# Fitting a nanobody to the loops of a bacterial deaminase

How does a binder grip a surface where oily side chains, charges and exposed backbone lie side by side? This site on bacterial 2-iminobutanoate/2-iminopropanoate deaminase, built mostly from loops, poses that problem: covering nonpolar groups can also cut their polar neighbours off from water.

Target sequence: MKKTDTKNAPAAIGPYSQAVEANGFLFTSGQIPLSPKTMQIVEGGIEAQTEQVIQNLREVLAESHISFEQTVKTTCYLANIDDFEKFNRIYEKYFTEKPARSCISVKALPENVLCEIDLVATLA

Starting nanobody: EVQLVESGGGLVQPGRSLTLSCAASGFTVSGYYMTWYRQAPGKQRELVAFIYEDQIRYADSVKGRFTISRDNAKNSIYLQMNSLRPEDTALYYCAAAPVIGGRLSISTRYWGQGTQVTVSS

Folding the sequences together gives this model.
């Protein structure tokens, strides 16, 4: 199995990889709105945080030479379900092929961020 | 009572070297995500290098010129800066973040006061 480690996304610090390639698929870890250049949570509300999460995912996919078009499943975590419409307006600009999706609110997210996304993509 | 004390900054000519030191107290550096950051005037604070266990990474702008290291006996980290350029001029910070339950906790990160590095002819 090939493990993704790109400097263009936040470094994986802990017992996990940015993503793992297996059996023709790419499985990403969840991305939070951490800037890879500063390793700080980006300023702004849900729109700014969603944008950074998606850019981090874009860079992870780019390391495997694929784009969001190859995404088959996203899992989206919100700190507050009331953010769904604002979250979705950013999300829909990038996930135009309408992959399968779960989107739920959770009790807490790491670093008190407003959103987190992971995804599965096909390498085929 | 966690403290990070940076030292080793100064005014140097382009092409010269400096070694920055960061002495830690109140925790053991070997278990922490240890970083050097820098902030030039009017710029965003940027990561220069980190060390965590056997993982080391550098910003592209310093790769091949700077080396981060850790001395567990002295509970310190260092930044060896070779071939210094005017664009390396910045306030350099040491920072430490715990890895709790296998997860980096940037919200509980400790910062030093910073040490100024000025590179000019």
């Amino acid at each position: 199995m090939k493990k993704t480690d790109t400097k263009n996304a936040p470094a994986a610090i802990g017992p996990y990889s940015q993503a793992v390639e297996a059996n023709g698929f790419l499985f990403t870890s969840g991305q939070i709105p951490l800037s890879p250049k500063t390793m700080q949570i980006v300023e702004g509300g849900i729109e700014a945080q969603t944008e950074q999460v998606i850019q981090n995912l874009r860079e992870v996919l780019a390391e495997s030479h694929i784009s969001f078009e190859q995404t088959v499943k996203t899992t989206c975590y919100l700190a507050n379900i009331d953010d769904f419409e604002k979250f979705n307006r950013i999300y829909e600009k990038y996930f135009t092929e309408k992959p399968a999706r779960s989107c739920i609110s959770v009790k807490a997210l790491p670093e008190n961020v407003l959103c987190e996304i992971d995804l599965v993509a096909t390498l085929a | 009572e966690v403290q990070l004390v940076e030292s080793g900054g100064g005014l140097v000519q382009p092409g010269r070297s400096l070694t920055l030191s960061c002495a830690a107290s109140g925790f053991t550096v070997s278990g922490y995500y240890m970083t050097w950051y820098r902030q030039a005037p009017g710029k965003q604070r940027e990561l220069v290098a980190f060390i965590y266990e056997d993982q080391i990474r550098y910003a592209d702008s310093v790769k091949g010129r700077f080396t981060i290291s850790r001395d567990n006996a002295k509970n310190s980290i260092y930044l060896q800066m070779n071939s210094l350029r005017p664009e390396d001029t910045a306030l350099y910070y040491c920072a430490a973040a715990p890895v709790i339950g296998g997860r980096l906790s940037i919200s509980t990160r400790y910062w030093g006061q910073g040490t100024q590095v000025t590179v000019s002819s």

Numbering runs sequentially along each chain, without an antibody scheme. Every structure and binding effect described here comes from computation rather than measurement.

## The CDR3 loop

Q: What happens when binder serine 105 changes to tyrosine?

A: The modelled interface improves, and this design becomes the running best. Both side chains only graze target Glu111, so the contacts do not explain the gain.

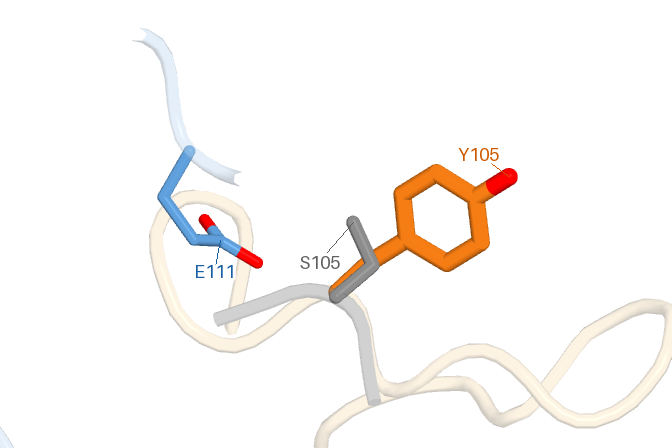
Serine 105 (gray) to tyrosine (orange), with target Glu111 (blue). Only one of the repeated predictions is pictured each time, with dashes for its possible hydrogen bonds; the text goes by what most predictions agree on, which may be fewer bonds.

Q: What about valine 99 to isoleucine?

A: Computed binding goes down sharply, so valine stays. Val99 lightly touches target Ile13, but the variant cannot be placed reliably, leaving the cause unclear.

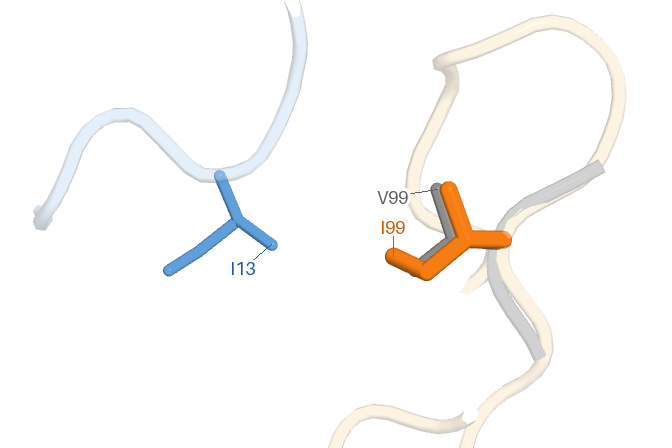
Valine 99 to isoleucine, with target Ile13.

## Across the three CDRs

Q: How does a design fare with tyrosine 33 to phenylalanine in CDR1, arginine 57 to glutamine in CDR2, and isoleucine 106 to valine plus threonine 108 to arginine in CDR3?

A: Computed binding goes up, and all four changes carry forward. Phe33, lacking the hydroxyl, still rests against target Ile13 and adds Met39. Gln57 stays against target Lys7 but gives up arginine's salt bridge to Asp5. Val106 trades packing on target Met39 and Glu111 for Ile41, keeping Leu34 and its backbone hydrogen bond to Glu111. Position 108 has no stable contact either way.

Elsewhere, binder Leu47 settles against target Thr38 and Met39 while losing a backbone bond to Lys37. Binder Val99 closes on target Ile13, and binder Gln44 leaves Thr38. Better nonpolar packing may explain the gain, but no single change can claim it.

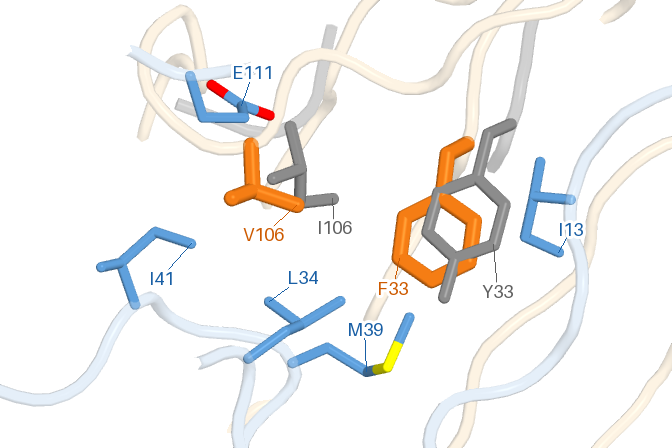
Isoleucine 106 to valine and tyrosine 33 to phenylalanine, with target Ile13, Leu34, Met39, Ile41 and Glu111.

Q: In this new setting, what does valine 99 to isoleucine do?

A: Computed binding holds about level, and valine remains. Isoleucine only brushes target Ile13, where valine packs against it. The effect of this change evidently depends on the surrounding sequence.

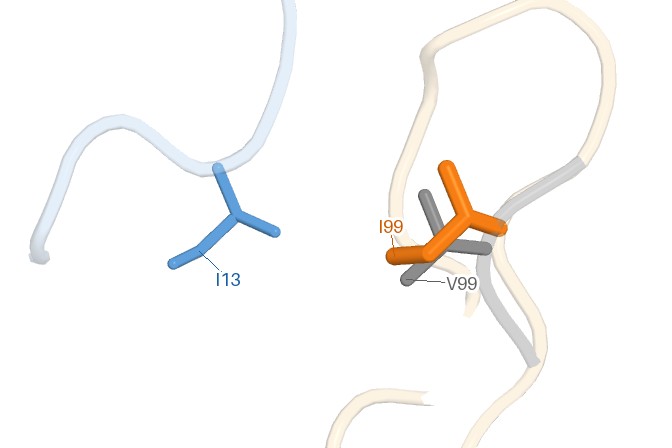
Valine 99 to isoleucine, beside target Ile13.

Q: What follows from combining glutamine 55 to leucine, glutamine 57 to arginine, tyrosine 105 to serine and arginine 108 to lysine?

A: The modelled interface deteriorates, and the running best stands. Arg57 regains the salt bridge to target Asp5, but leucine cannot make glutamine's hydrogen bond to the backbone of target Ala12. Contacts at 105 and 108 remain minimal. The lost bond and the reversal of the helpful Tyr105 change may both contribute.

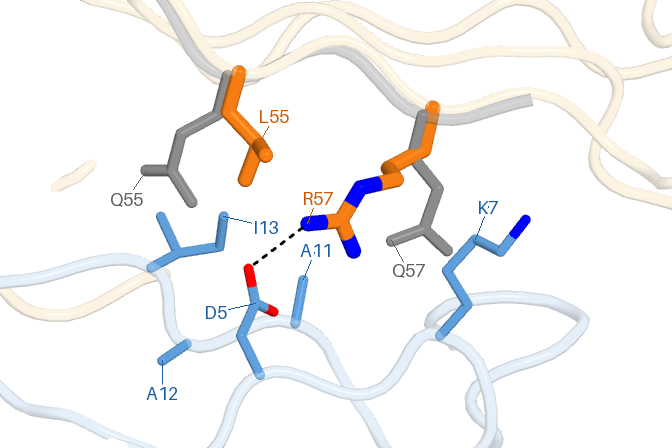
Glutamine 57 to arginine and glutamine 55 to leucine, with target Asp5, Lys7 and Ala12.

Q: And glycine 102 to glutamate, leucine 104 to tryptophan, serine 107 to alanine and arginine 109 to glycine, all in CDR3?

A: Computed binding goes far down, and the design is dropped. In the running best, Gly102 and Leu104 meet the target's Ile13 loop, while Ser107 and Arg109 hydrogen-bond to target Glu111 and the Met39 backbone, respectively. The variant has no dependable pose, so crowding and lost bonds are only possible explanations.

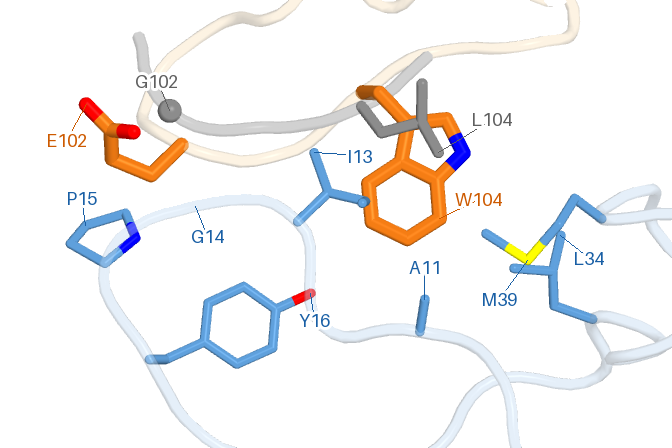
Leucine 104 to tryptophan and glycine 102 to glutamate, with target Ile13, Gly14, Pro15 and Met39.

Q: Does tyrosine 58 to tryptophan in CDR2 make a difference?

A: The modelled interface fares about the same, so tyrosine stays. A faint contact with target Lys7 becomes a hydrogen bond from the binder's backbone, and binder Lys63 no longer sits near that like charge. Neither shift brings a clear benefit.

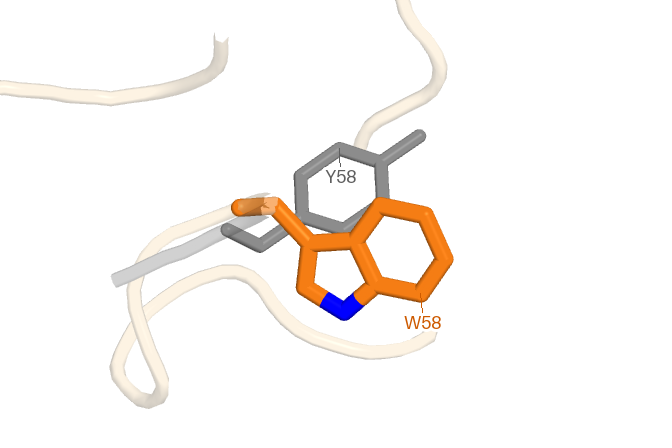
Tyrosine 58 to tryptophan, with no target residue near enough to draw.

Q: What does glycine 102 to methionine do on its own?

A: Computed binding goes down, and glycine is kept. Glycine skims target Ile13, Gly14 and Pro15. Methionine packs against Pro15, but binder Val99 loses its hold on Ile13, suggesting that the added bulk displaces CDR3.

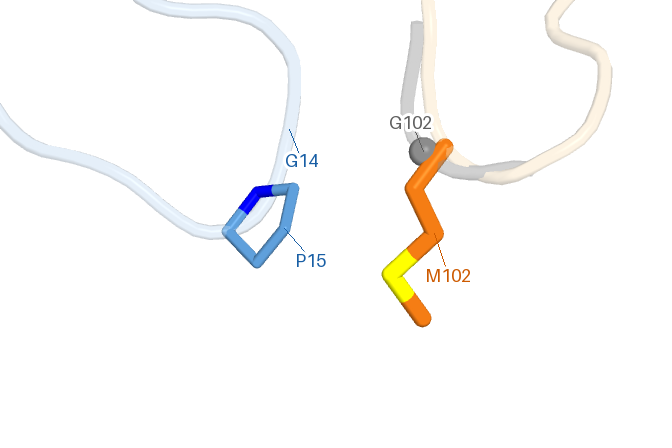
Glycine 102 to methionine, with target Gly14 and Pro15.

## Around target Met39 and Glu111

Q: What comes of glutamine 55 to leucine, tyrosine 105 to glutamate, serine 107 to isoleucine and arginine 109 to lysine?

A: The modelled interface deteriorates greatly, and none is kept. Side-chain hydrogen bonds to target Glu111 and to the backbones of Ala12 and Met39 disappear. Binder Glu105 brings a like charge near Glu111, and binder Phe50 loses target Ala11. New packing, including Ile107 against target Glu111 and Asn112, apparently cannot compensate.

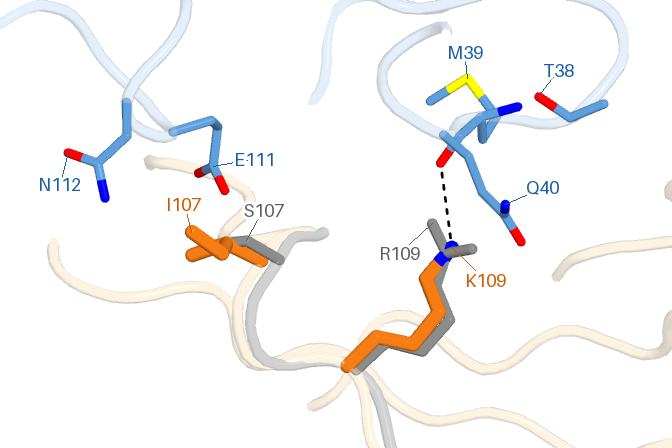
Serine 107 to isoleucine and arginine 109 to lysine, with target Met39, Gln40, Glu111 and Asn112.

Q: How does valine 106 to asparagine fare?

A: Computed binding goes down steeply, so valine remains. Asparagine adds a hydrogen bond to the backbone of target Met39 but abandons Leu34 and Ile41, and binder Ser107 loses its side-chain bond to Glu111. This oily patch seems to need a nonpolar partner.

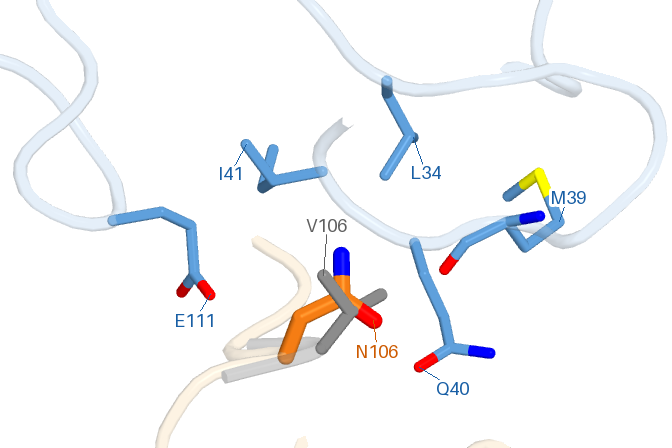
Valine 106 to asparagine, with target Leu34, Met39, Ile41 and Glu111.

## Around target Ile13

Q: What about phenylalanine 33 to asparagine, leucine 104 to glutamine, tyrosine 105 to threonine and serine 107 to isoleucine?

A: The modelled interface deteriorates severely, and the running best stands. Phe33 and Leu104 both cover target Ile13, so polar replacements plausibly weaken that cluster. With four changes and no trustworthy pose, the cause stays uncertain.

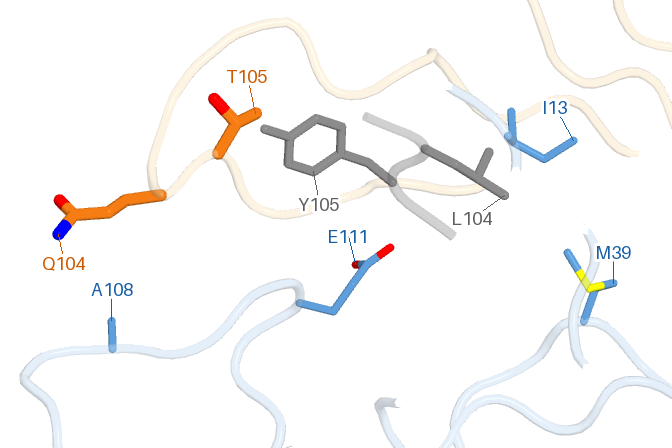
Leucine 104 to glutamine and tyrosine 105 to threonine, laid onto the earlier pose, with target Ile13, Met39 and Glu111.

Q: And glutamine 55 to tryptophan, arginine 103 to phenylalanine, leucine 104 to tryptophan and arginine 109 to leucine?

A: Computed binding goes down by a wide margin, and the design is set aside. It removes two side chains that bond to target backbone, and puts rings where Arg103 meets target Pro110 and Leu104 meets target Ile13. Any of these could matter, as no reliable complex emerges.

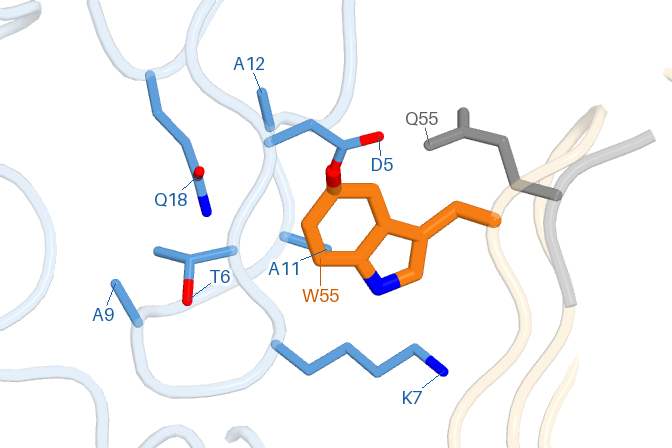
Glutamine 55 to tryptophan, with target Asp5, Lys7, Ala11 and Ala12.

Q: What is the effect of tyrosine 52 to histidine in CDR2?

A: Computed binding is essentially unchanged, and tyrosine stays. Either ring lies against target Ile13, which may be all this position needs.

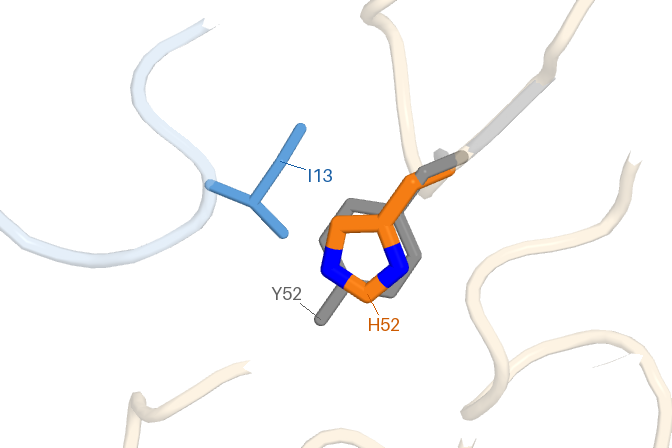
Tyrosine 52 to histidine, with target Ile13.

Q: How does glycine 102 to leucine compare?

A: The modelled interface deteriorates, so glycine remains. Like methionine, leucine turns a glancing contact into packing on target Pro15 while binder Val99 loses Ile13. The repetition supports the idea that bulk fits poorly here.

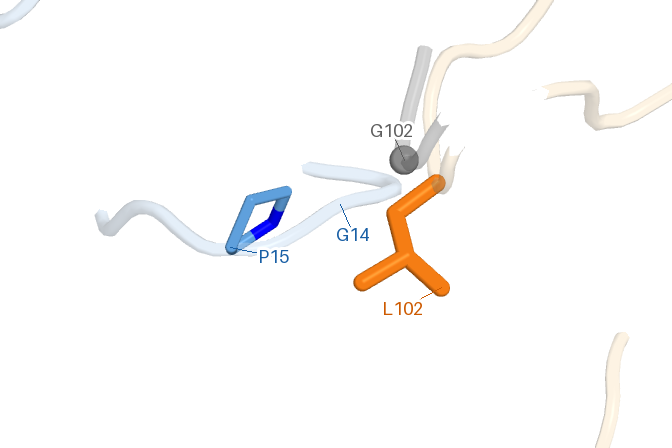
Glycine 102 to leucine, with target Gly14 and Pro15.

## The target's Glu111 loop

Q: What happens with serine 107 to arginine?

A: Computed binding goes up, giving a new running best. The binder's backbone bond to target Glu111 persists. Serine's side-chain bond to that residue gives way to one from arginine to its backbone, and the longer chain also lies against target Ile41. Adding packing while retaining polar bonds probably explains the gain.

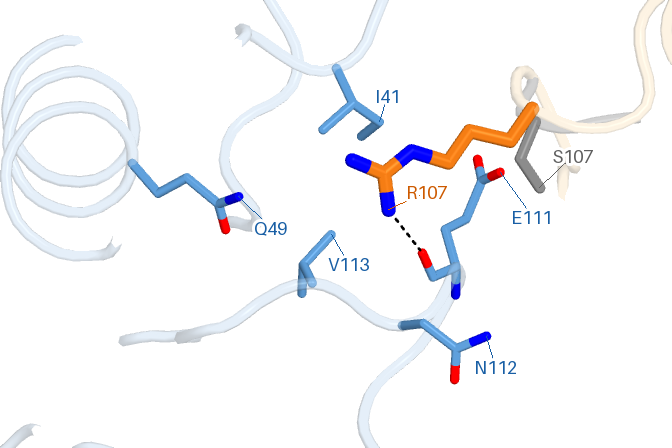
Serine 107 to arginine, with target Ile41, Gln49, Glu111, Asn112 and Val113.

## The whole interface

The best design overall carries Phe33, Gln57, Tyr105, Val106, Arg107 and Arg108. Its complex is confidently modelled, and its computed binding is far above that of the start.

Final sequence: EVQLVESGGGLVQPGRSLTLSCAASGFTVSGYFMTWYRQAPGKQRELVAFIYEDQIQYADSVKGRFTISRDNAKNSIYLQMNSLRPEDTALYYCAAAPVIGGRLYVRRRYWGQGTQVTVSS

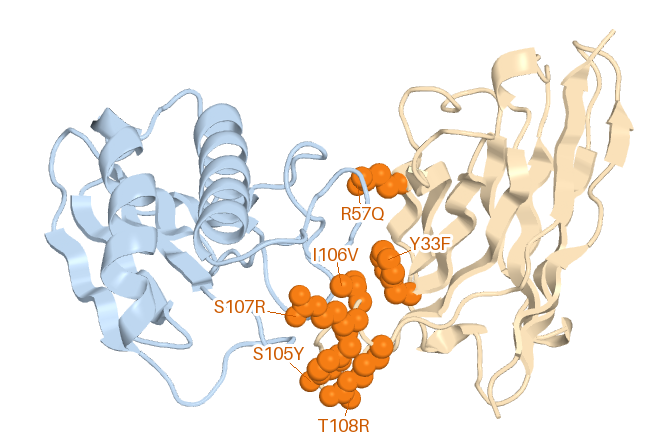
The final complex, with the target pale blue, the binder pale orange and changed side chains as orange spheres.

The predictions favor nonpolar or aromatic cover for target Ile13 from binder Phe33, Tyr52, Val99 and Leu104, with histidine tolerated at 52. They favor a nonpolar side chain such as valine at 106 against target Leu34 and Ile41, and tyrosine at 105 for reasons unexplained.

Around that packing, the favored binder offers hydrogen bonds to target backbone: Tyr37 to Thr38, Gln55 to Ala12, Arg107 to Glu111 and Arg109 to Met39. The predictions argue against bulk at 102 and a polar residue like asparagine at 106. Less directly, since the evidence comes from combined changes, they also discourage stripping away those hydrogen bonds or putting polar side chains at 33 and 104.